Interviewer: Which surface of the target does the binder cover?

Designer: A patch of strands and adjoining loops on a DUF58 domain-containing protein from Actinomycetes, where hydrophobic side chains lie among charged ones. The structures and outcomes here are computed, judged at the predicted interface rather than measured.

Interviewer: The target's sequence is: MSRIPGRWALRMRTPVGSIEAEMTFTERDGGLTGEANGKGETVALHDVTTHPHPDGERVTWRQSITRPLRLDLLFDVVVAGDELQGHSRAGRLPKSTVTGHRLAD

The starting binder, an 85-residue minibinder, is: EASLLRDPSDEEENGRPITEEERESQREFRRELRRILREYPDDDDAFRAIRKMAKRFSSLLFIAIEAHLGSREFLIRQVKAYLRQ

The two are predicted to dock like this:
Amino acid sequence: MSRIPGRWALRMRTPVGSIEAEMTFTERDGGLTGEANGKGETVALHDVTTHPHPDGERVTWRQSITRPLRLDLLFDVVVAGDELQGHSRAGRLPKSTVTGHRLAD
Amino acid sequence: EASLLRDPSDEEENGRPITEEERESQREFRRELRRILREYPDDDDAFRAIRKMAKRFSSLLFIAIEAHLGSREFLIRQVKAYLRQ
């Protein structure tokens, strides 16, 4: 059974420290969907895809911020148990480190 | 050079069109960016002002800017490119 579905706290590294956001993956109709939650807003995840990985499950998705401007991000992480680790990218800019842990329901 | 920052699409991504309220918010944000670049010729000041303003509009956009456009030079370049579109 996949360990991906559930609520997650993601931590993204920035020049001034780490910033956290919530994210939820849901198994629906034989596939994965998801959403990212900021303070007072929600962004749907797109193209959520799993790939085999020796250390867990690799998950890639596109996250499009659309308000007030559009900015597309690509995420590529490995989920292992209650932890995830990987990167996000905006266009061809250098990757940013992403870590995360599962939140209790 | 095209910007990583873009206007919201008129097409129905996720099955709905963008509302007039959302278009007004986008136009206000674009006006605020122009004002900041005009008021703060020093890139350090402009950089700080843009990040502070973005946080007021969207926490998710602010997070993405911090993570991916947190270089002063990159953010200012991307904003200028966006405003030329």

Each mutant is made from the best design so far, the incumbent, and compared with it. Binder Arg51, in helix 3, grazes target Val16. Is the prediction a gain, a loss or no change from Arg51Lys?

Designer: No change. Lysine keeps the charge and makes no steady target contact, so that light touch probably matters little.

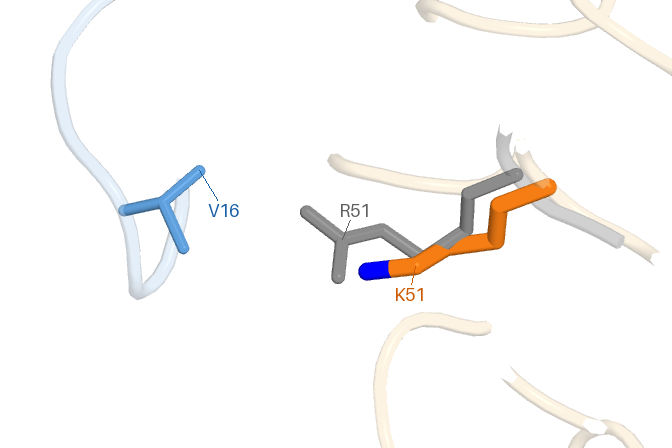
Arg51Lys near target Val16, with the old side chain gray, the new one orange and target residues blue. Only one of the repeated predictions is pictured each time, with dashes for its possible hydrogen bonds; the text goes by what most predictions agree on, which may be fewer bonds.

Interviewer: Binder Arg6, in a loop, bonds backbone to backbone with target Arg70 and forms a salt bridge with target Asp72. Binder Ser58 hydrogen-bonds to the target's Glu41 and Arg67 backbone. Would the Arg6Leu, Ser58Ala mutant be expected to bind less well?

Designer: Yes, less well, and its position on the target becomes uncertain. Neither new side chain can make those polar bonds, but either swap could be responsible.

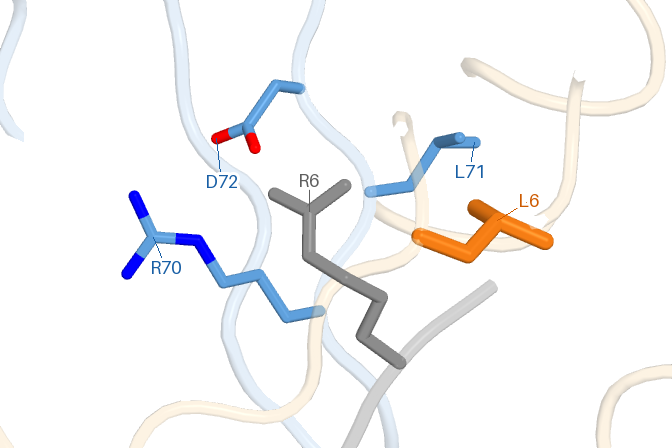
Arg6Leu with target Arg70, Leu71 and Asp72.

Interviewer: Binder Ile18 sits in a loop with no steady target contact. Tell me whether Ile18Gln affects predicted binding.

Designer: It seems to: binding improves, and this mutant becomes the incumbent. Glutamine makes no steady contact either. Elsewhere, binder Arg16 moves away from the like-charged target Arg67, and binder Leu60 loses a backbone bond to target Glu41. The contacts offer no clear explanation.

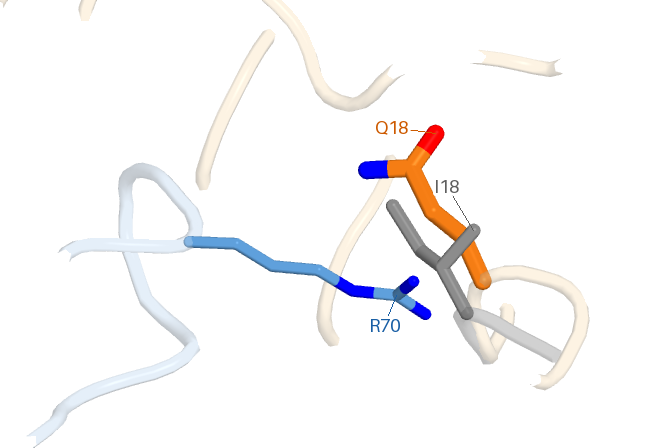
Ile18Gln with target Arg70.

Interviewer: Binder Gly70, in the loop after helix 4, just brushes target Pro15. Is modelled binding worse or better with Gly70Leu?

Designer: Far worse, with no reliable placement of the binder. Glycine permits backbone angles that other residues resist, which this loop may need.

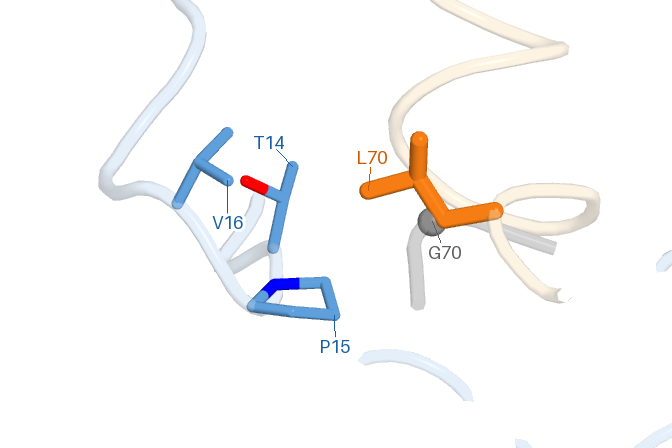
Gly70Leu beside target Thr14, Pro15 and Val16.

Interviewer: Binder Leu60, in helix 4, rests against the target's Gln63, Ser64, Ile65, Leu71 and Leu73. In your view, is Leu60Ser a predicted gain or loss?

Designer: Seemingly a loss, and the model cannot settle on a pose. A small, polar side chain is probably a poor match for this largely hydrophobic pocket.

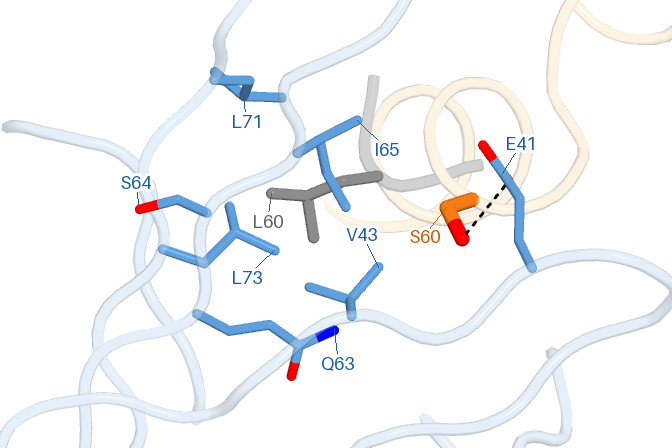
Leu60Ser among target Val43, Gln63, Ile65, Leu71 and Leu73.

Interviewer: At that same pocket, does Leu60Ala improve predicted binding, or is it a liability?

Designer: It's a liability. Alanine only grazes target Ile65, and small gains elsewhere don't compensate. Being nonpolar is apparently not enough; the side chain must also fill the space.

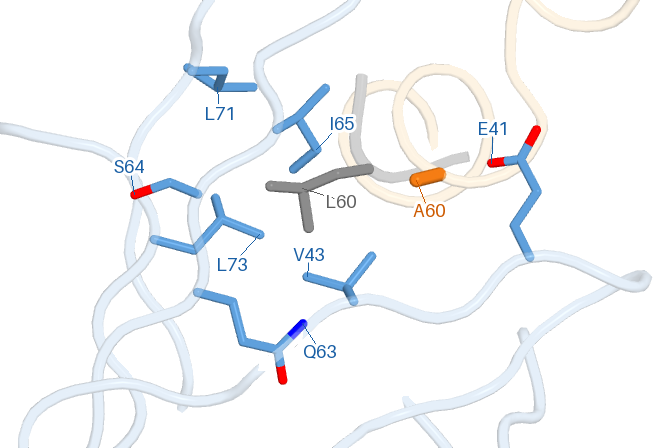
Leu60Ala among target Val43, Gln63, Ile65, Leu71 and Leu73.

Interviewer: Binder Phe29, in helix 2, lies against target Pro68 and Leu69, and binder Phe57, in helix 3, also meets that proline. Gain, loss or no change from Phe29Leu with Phe57Val?

Designer: A large predicted loss, with no dependable pose. Aromatic rings stack well against proline, so removing both may strip this target loop of its cover. Their separate shares are unknown.

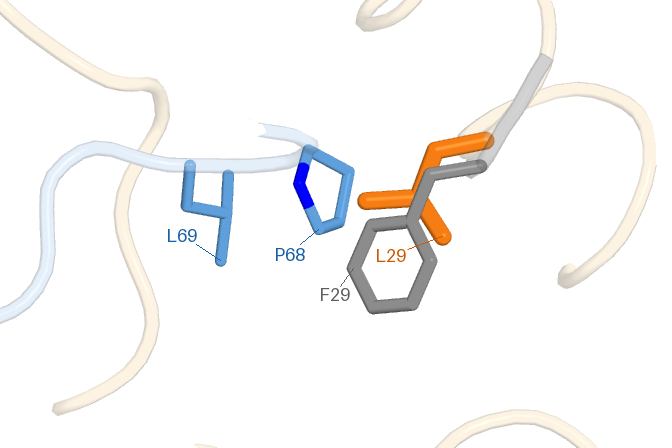
Phe29Leu beside target Pro68 and Leu69.

Interviewer: Binder Ala67, in helix 4, lightly touches the target's Met12, Arg13, Thr14 and Ser96. Would the Ala67Arg mutant bind less well in the model?

Designer: Yes, far less well, and the docking becomes uncertain. Arginine is long and charged, and I suspect a spot this close to the target has no room for it.

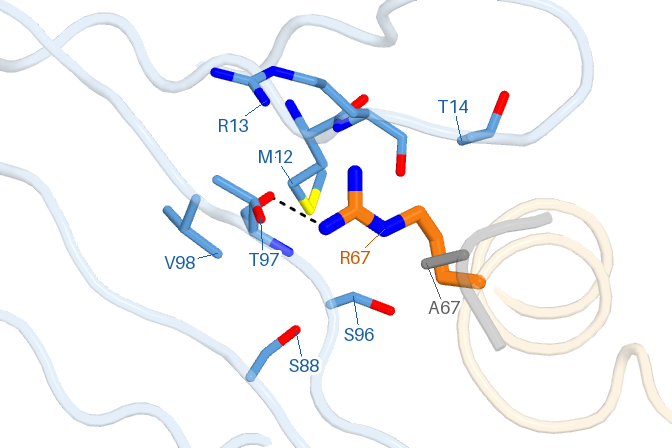
Ala67Arg near target Met12, Arg13, Thr14, Ser88 and Ser96.

Interviewer: Binder Ala2, in the opening loop, contacts target Arg92, while binder Gly70 skims target Pro15. Tell me whether Ala2Trp with Gly70Tyr affects computed binding.

Designer: It seems to: binding weakens. The tyrosine settles against Pro15, but the tryptophan finds no steady partner, and binder His68 loses touch with target Ser96. Either swap could be costly, though the result fits a preference for glycine at 70.

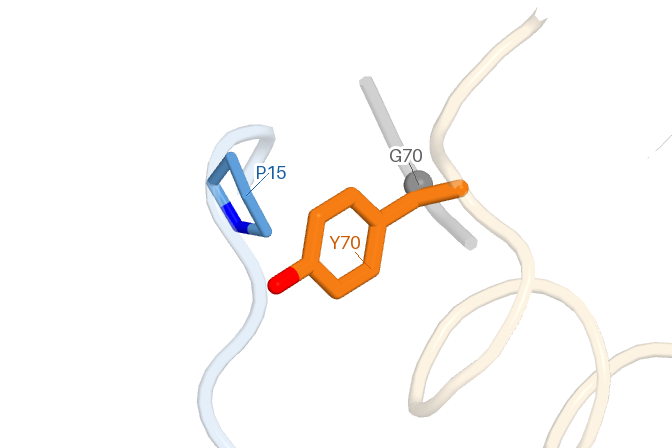
Gly70Tyr beside target Pro15.

Interviewer: Back to binder Phe29, over target Pro68 and Leu69. Is predicted binding worse or better with Phe29Ile?

Designer: Worse, although isoleucine reaches both residues. With this swap made alone, the likely lesson is that a broad, flat ring covers them better than a smaller aliphatic chain.

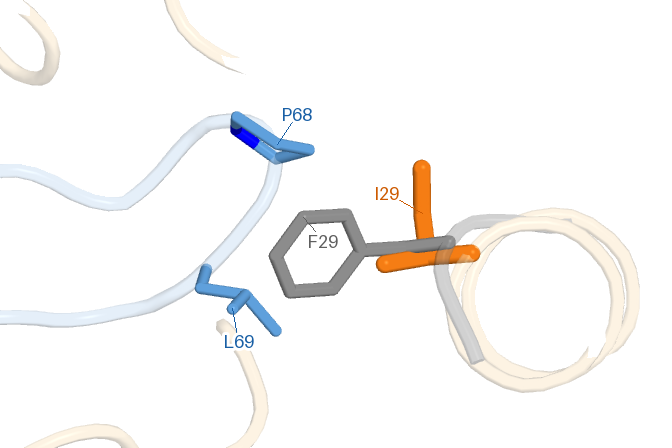
Phe29Ile against target Pro68 and Leu69.

Interviewer: Binder Arg16, in a loop, sits near the like-charged target Arg70. Do you read Arg16Lys as a gain or a loss?

Designer: Seemingly neither; the prediction is a wash. Binder Lys16 and Asn14 gain backbone hydrogen bonds to Arg70, while binder Tyr82 loses contact with target Leu69. The charge is retained, and the small changes may cancel.

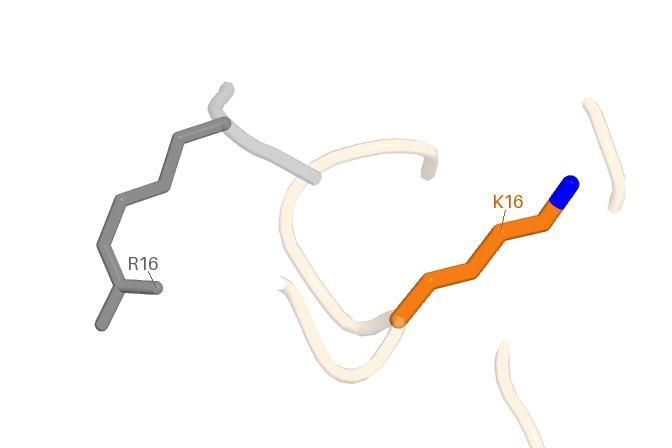
Arg16Lys in the binder, with no target residue close enough to draw.

Interviewer: Binder Glu22, in helix 2, hydrogen-bonds to target Thr66 and forms a salt bridge with target Arg70; binder Gly70 brushes target Pro15. Does Glu22Phe with Gly70Leu improve modelled binding, or is it a liability?

Designer: It's a liability. The phenylalanine leans on target Thr66 and Arg67 without the polar bonds, and the leucine meets target Thr14 and Pro15. Gly70Leu alone fared worse still, so I can't blame the phenylalanine. Leucine can evidently fit here, which makes simple crowding a doubtful explanation for its cost.

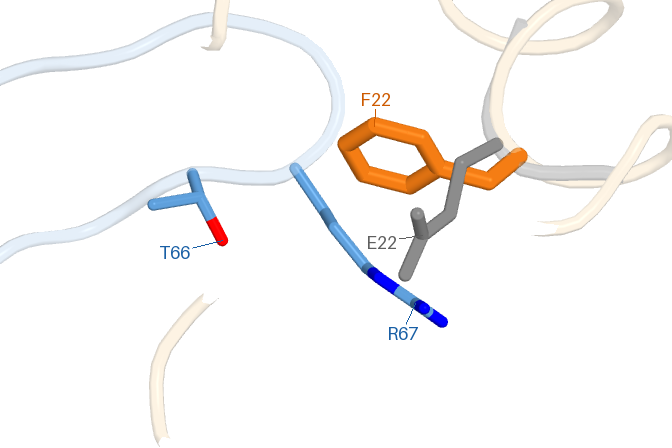
Glu22Phe beside target Thr66 and Arg67.

Interviewer: Binder Ile63, in helix 4, nestles against target Met12 and Ile19. Gain, loss or no change from Ile63Leu?

Designer: No predicted change. Leucine keeps both partners, so this patch seems to accept either shape of a medium-sized hydrophobic side chain.

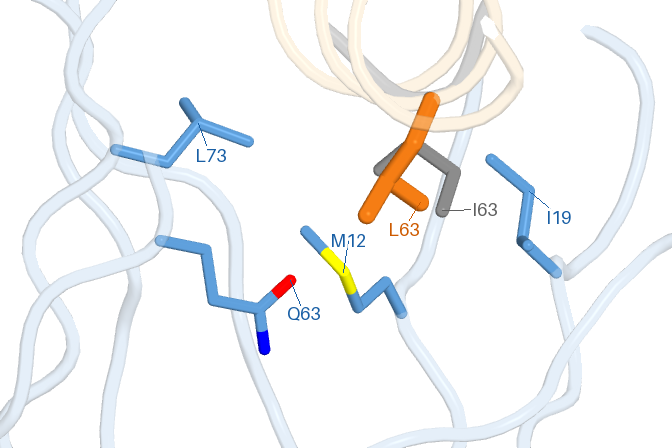
Ile63Leu among target Met12, Ile19, Gln63 and Leu73.

Interviewer: Binder Leu60 still occupies the pocket around target Ile65, Leu71 and Leu73. Would the Leu60Val mutant be expected to bind less well?

Designer: No, it would bind better, and it takes over as the incumbent. Valine contacts the target's Val43, Gln63, Ile65 and Leu73. Binder Phe62 now reaches target Ile19, and binder Ile63 reaches target Leu73. Valine may fill the pocket better than alanine or serine while letting the helix seat more snugly than leucine does.

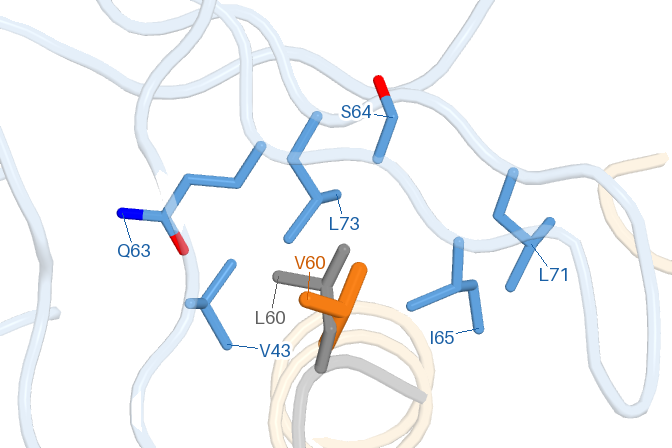
Leu60Val among target Val43, Gln63, Ile65, Leu71 and Leu73.

Interviewer: Binder Glu66, in helix 4, touches target Ile19, and binder Tyr82, in helix 5, touches target Leu69. Tell me whether Glu66Asp with Tyr82Met affects predicted binding.

Designer: It seems to: binding weakens. Aspartate keeps Ile19 and adds target Thr14, but methionine makes no steady contact. Losing the ring beside Leu69 could be the cost, as could holding a charge on a shorter side chain near Ile19.

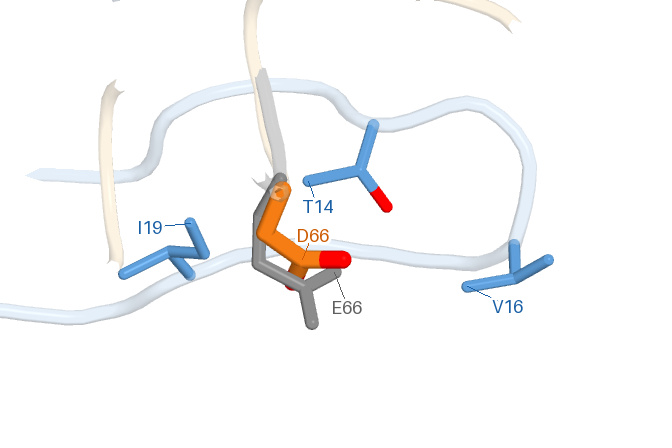
Glu66Asp near target Thr14, Val16 and Ile19.

Interviewer: Binder Glu22 now contacts target Arg67, besides bonding to target Thr66 and Arg70. Is computed binding worse or better with Glu22Gly?

Designer: Far worse, and no trustworthy pose emerges. Glycine gives up the hydrogen bond and salt bridge, and tends to loosen a helix. Both effects may contribute.

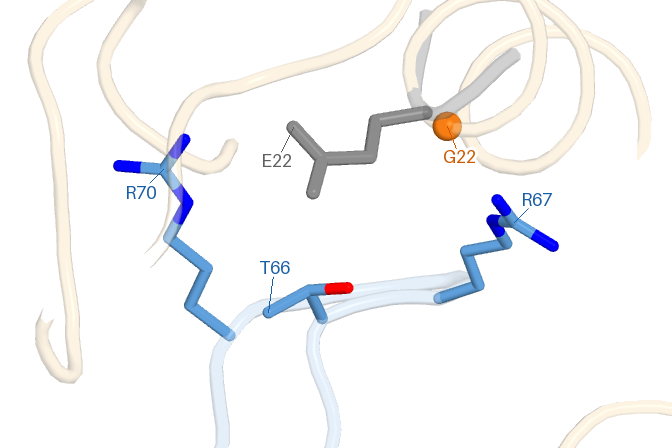
Glu22Gly near target Thr66, Arg67 and Arg70.

Interviewer: Binder Gln26, in helix 2, grazes target Pro68, while binder Glu66 rests on target Ile19. Is Gln26Arg with Glu66Gln a predicted gain or loss, as you see it?

Designer: Seemingly a large loss. The arginine contacts target Leu69 and the glutamine keeps Ile19, but the pose shifts, with binder Arg6 replacing binder Arg16 at target Arg70. Added positive charge beside an arginine-bearing target loop may be unwelcome, though this pair can't establish that.

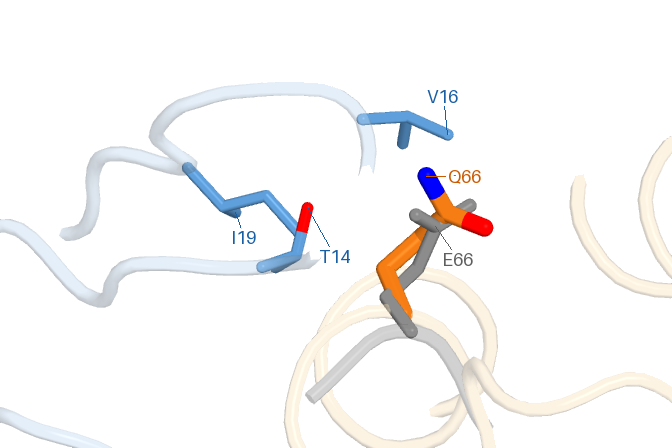
Glu66Gln near target Thr14, Val16 and Ile19.

Interviewer: Binder Arg72, in helix 5, has no steady target contact. Does Arg72Pro improve modelled binding, or is it a liability?

Designer: Neither; it's neutral. The proline also stays clear of the target, while binder Glu66 picks up target Thr14. Proline often breaks helices, but is probably tolerated this near the start of one.

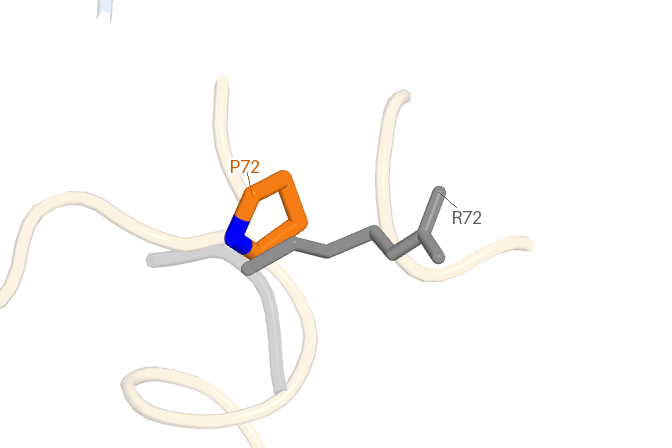
Arg72Pro in the binder, with no target residue close enough to draw.

Interviewer: Binder Leu5, in the opening loop, only skims target Leu69, and binder Glu66 lies against target Ile19. Gain, loss or no change from Leu5Phe with Glu66Gln?

Designer: A predicted gain, making this the incumbent. The phenylalanine presses against Leu69. The glutamine hydrogen-bonds to target Thr14 and contacts target Val16 and Ile19, and binder Phe47 also reaches Val16. A larger ring and a neutral amide plausibly suit these hydrophobic spots, but neither was tried alone, and Glu66Gln fared badly alongside Gln26Arg.

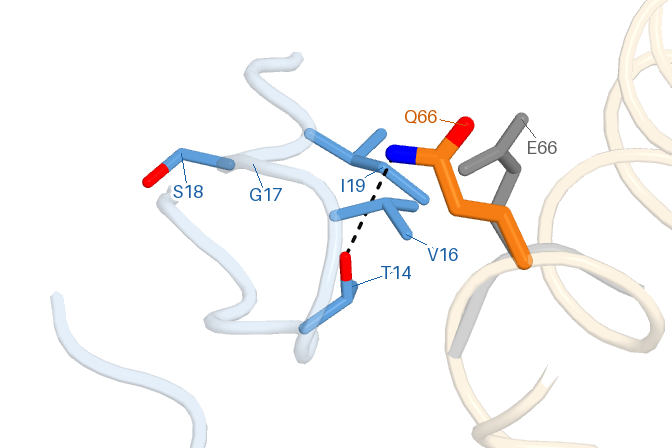
Glu66Gln beside target Thr14, Val16, Gly17, Ser18 and Ile19.

Interviewer: Which design is best overall?

Designer: That one, carrying Leu5Phe, Ile18Gln, Leu60Val and Glu66Gln. It is predicted to bind far better than the start, with a confidently modelled interface. Its sequence is: EASLFRDPSDEEENGRPQTEEERESQREFRRELRRILREYPDDDDAFRAIRKMAKRFSSVLFIAIQAHLGSREFLIRQVKAYLRQ

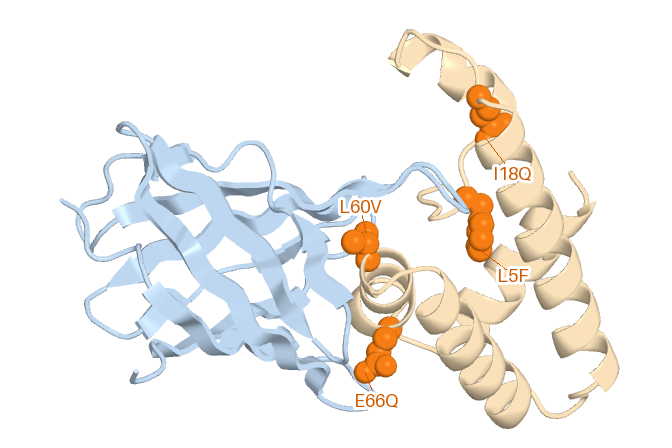
The final complex, with the target pale blue, the binder pale orange and side chains that differ from the start as orange spheres.

Interviewer: What does this target want from a binder?

Designer: The predictions favor hydrophobic packing from helix 4. Binder position 60 does best with valine against target Val43, Ile65 and Leu73, while 63 takes isoleucine or leucine against target Met12 and Ile19. Binder His68 spans target Ser88 and its neighbors through Ser96, though it was never varied.

Over the target's Pro68 and Leu69 they favor aromatic rings, most clearly binder Phe29, with Phe57 and Phe5 supported only by paired swaps. At the polar edges, they favor binder Glu22 bonding to target Thr66 and Arg70 and, more tentatively, binder Gln66 bonding to target Thr14.

They argue against alanine or serine at binder position 60, arginine at 67, glycine at 22, losing the ring at 29, and bulky replacements for Gly70.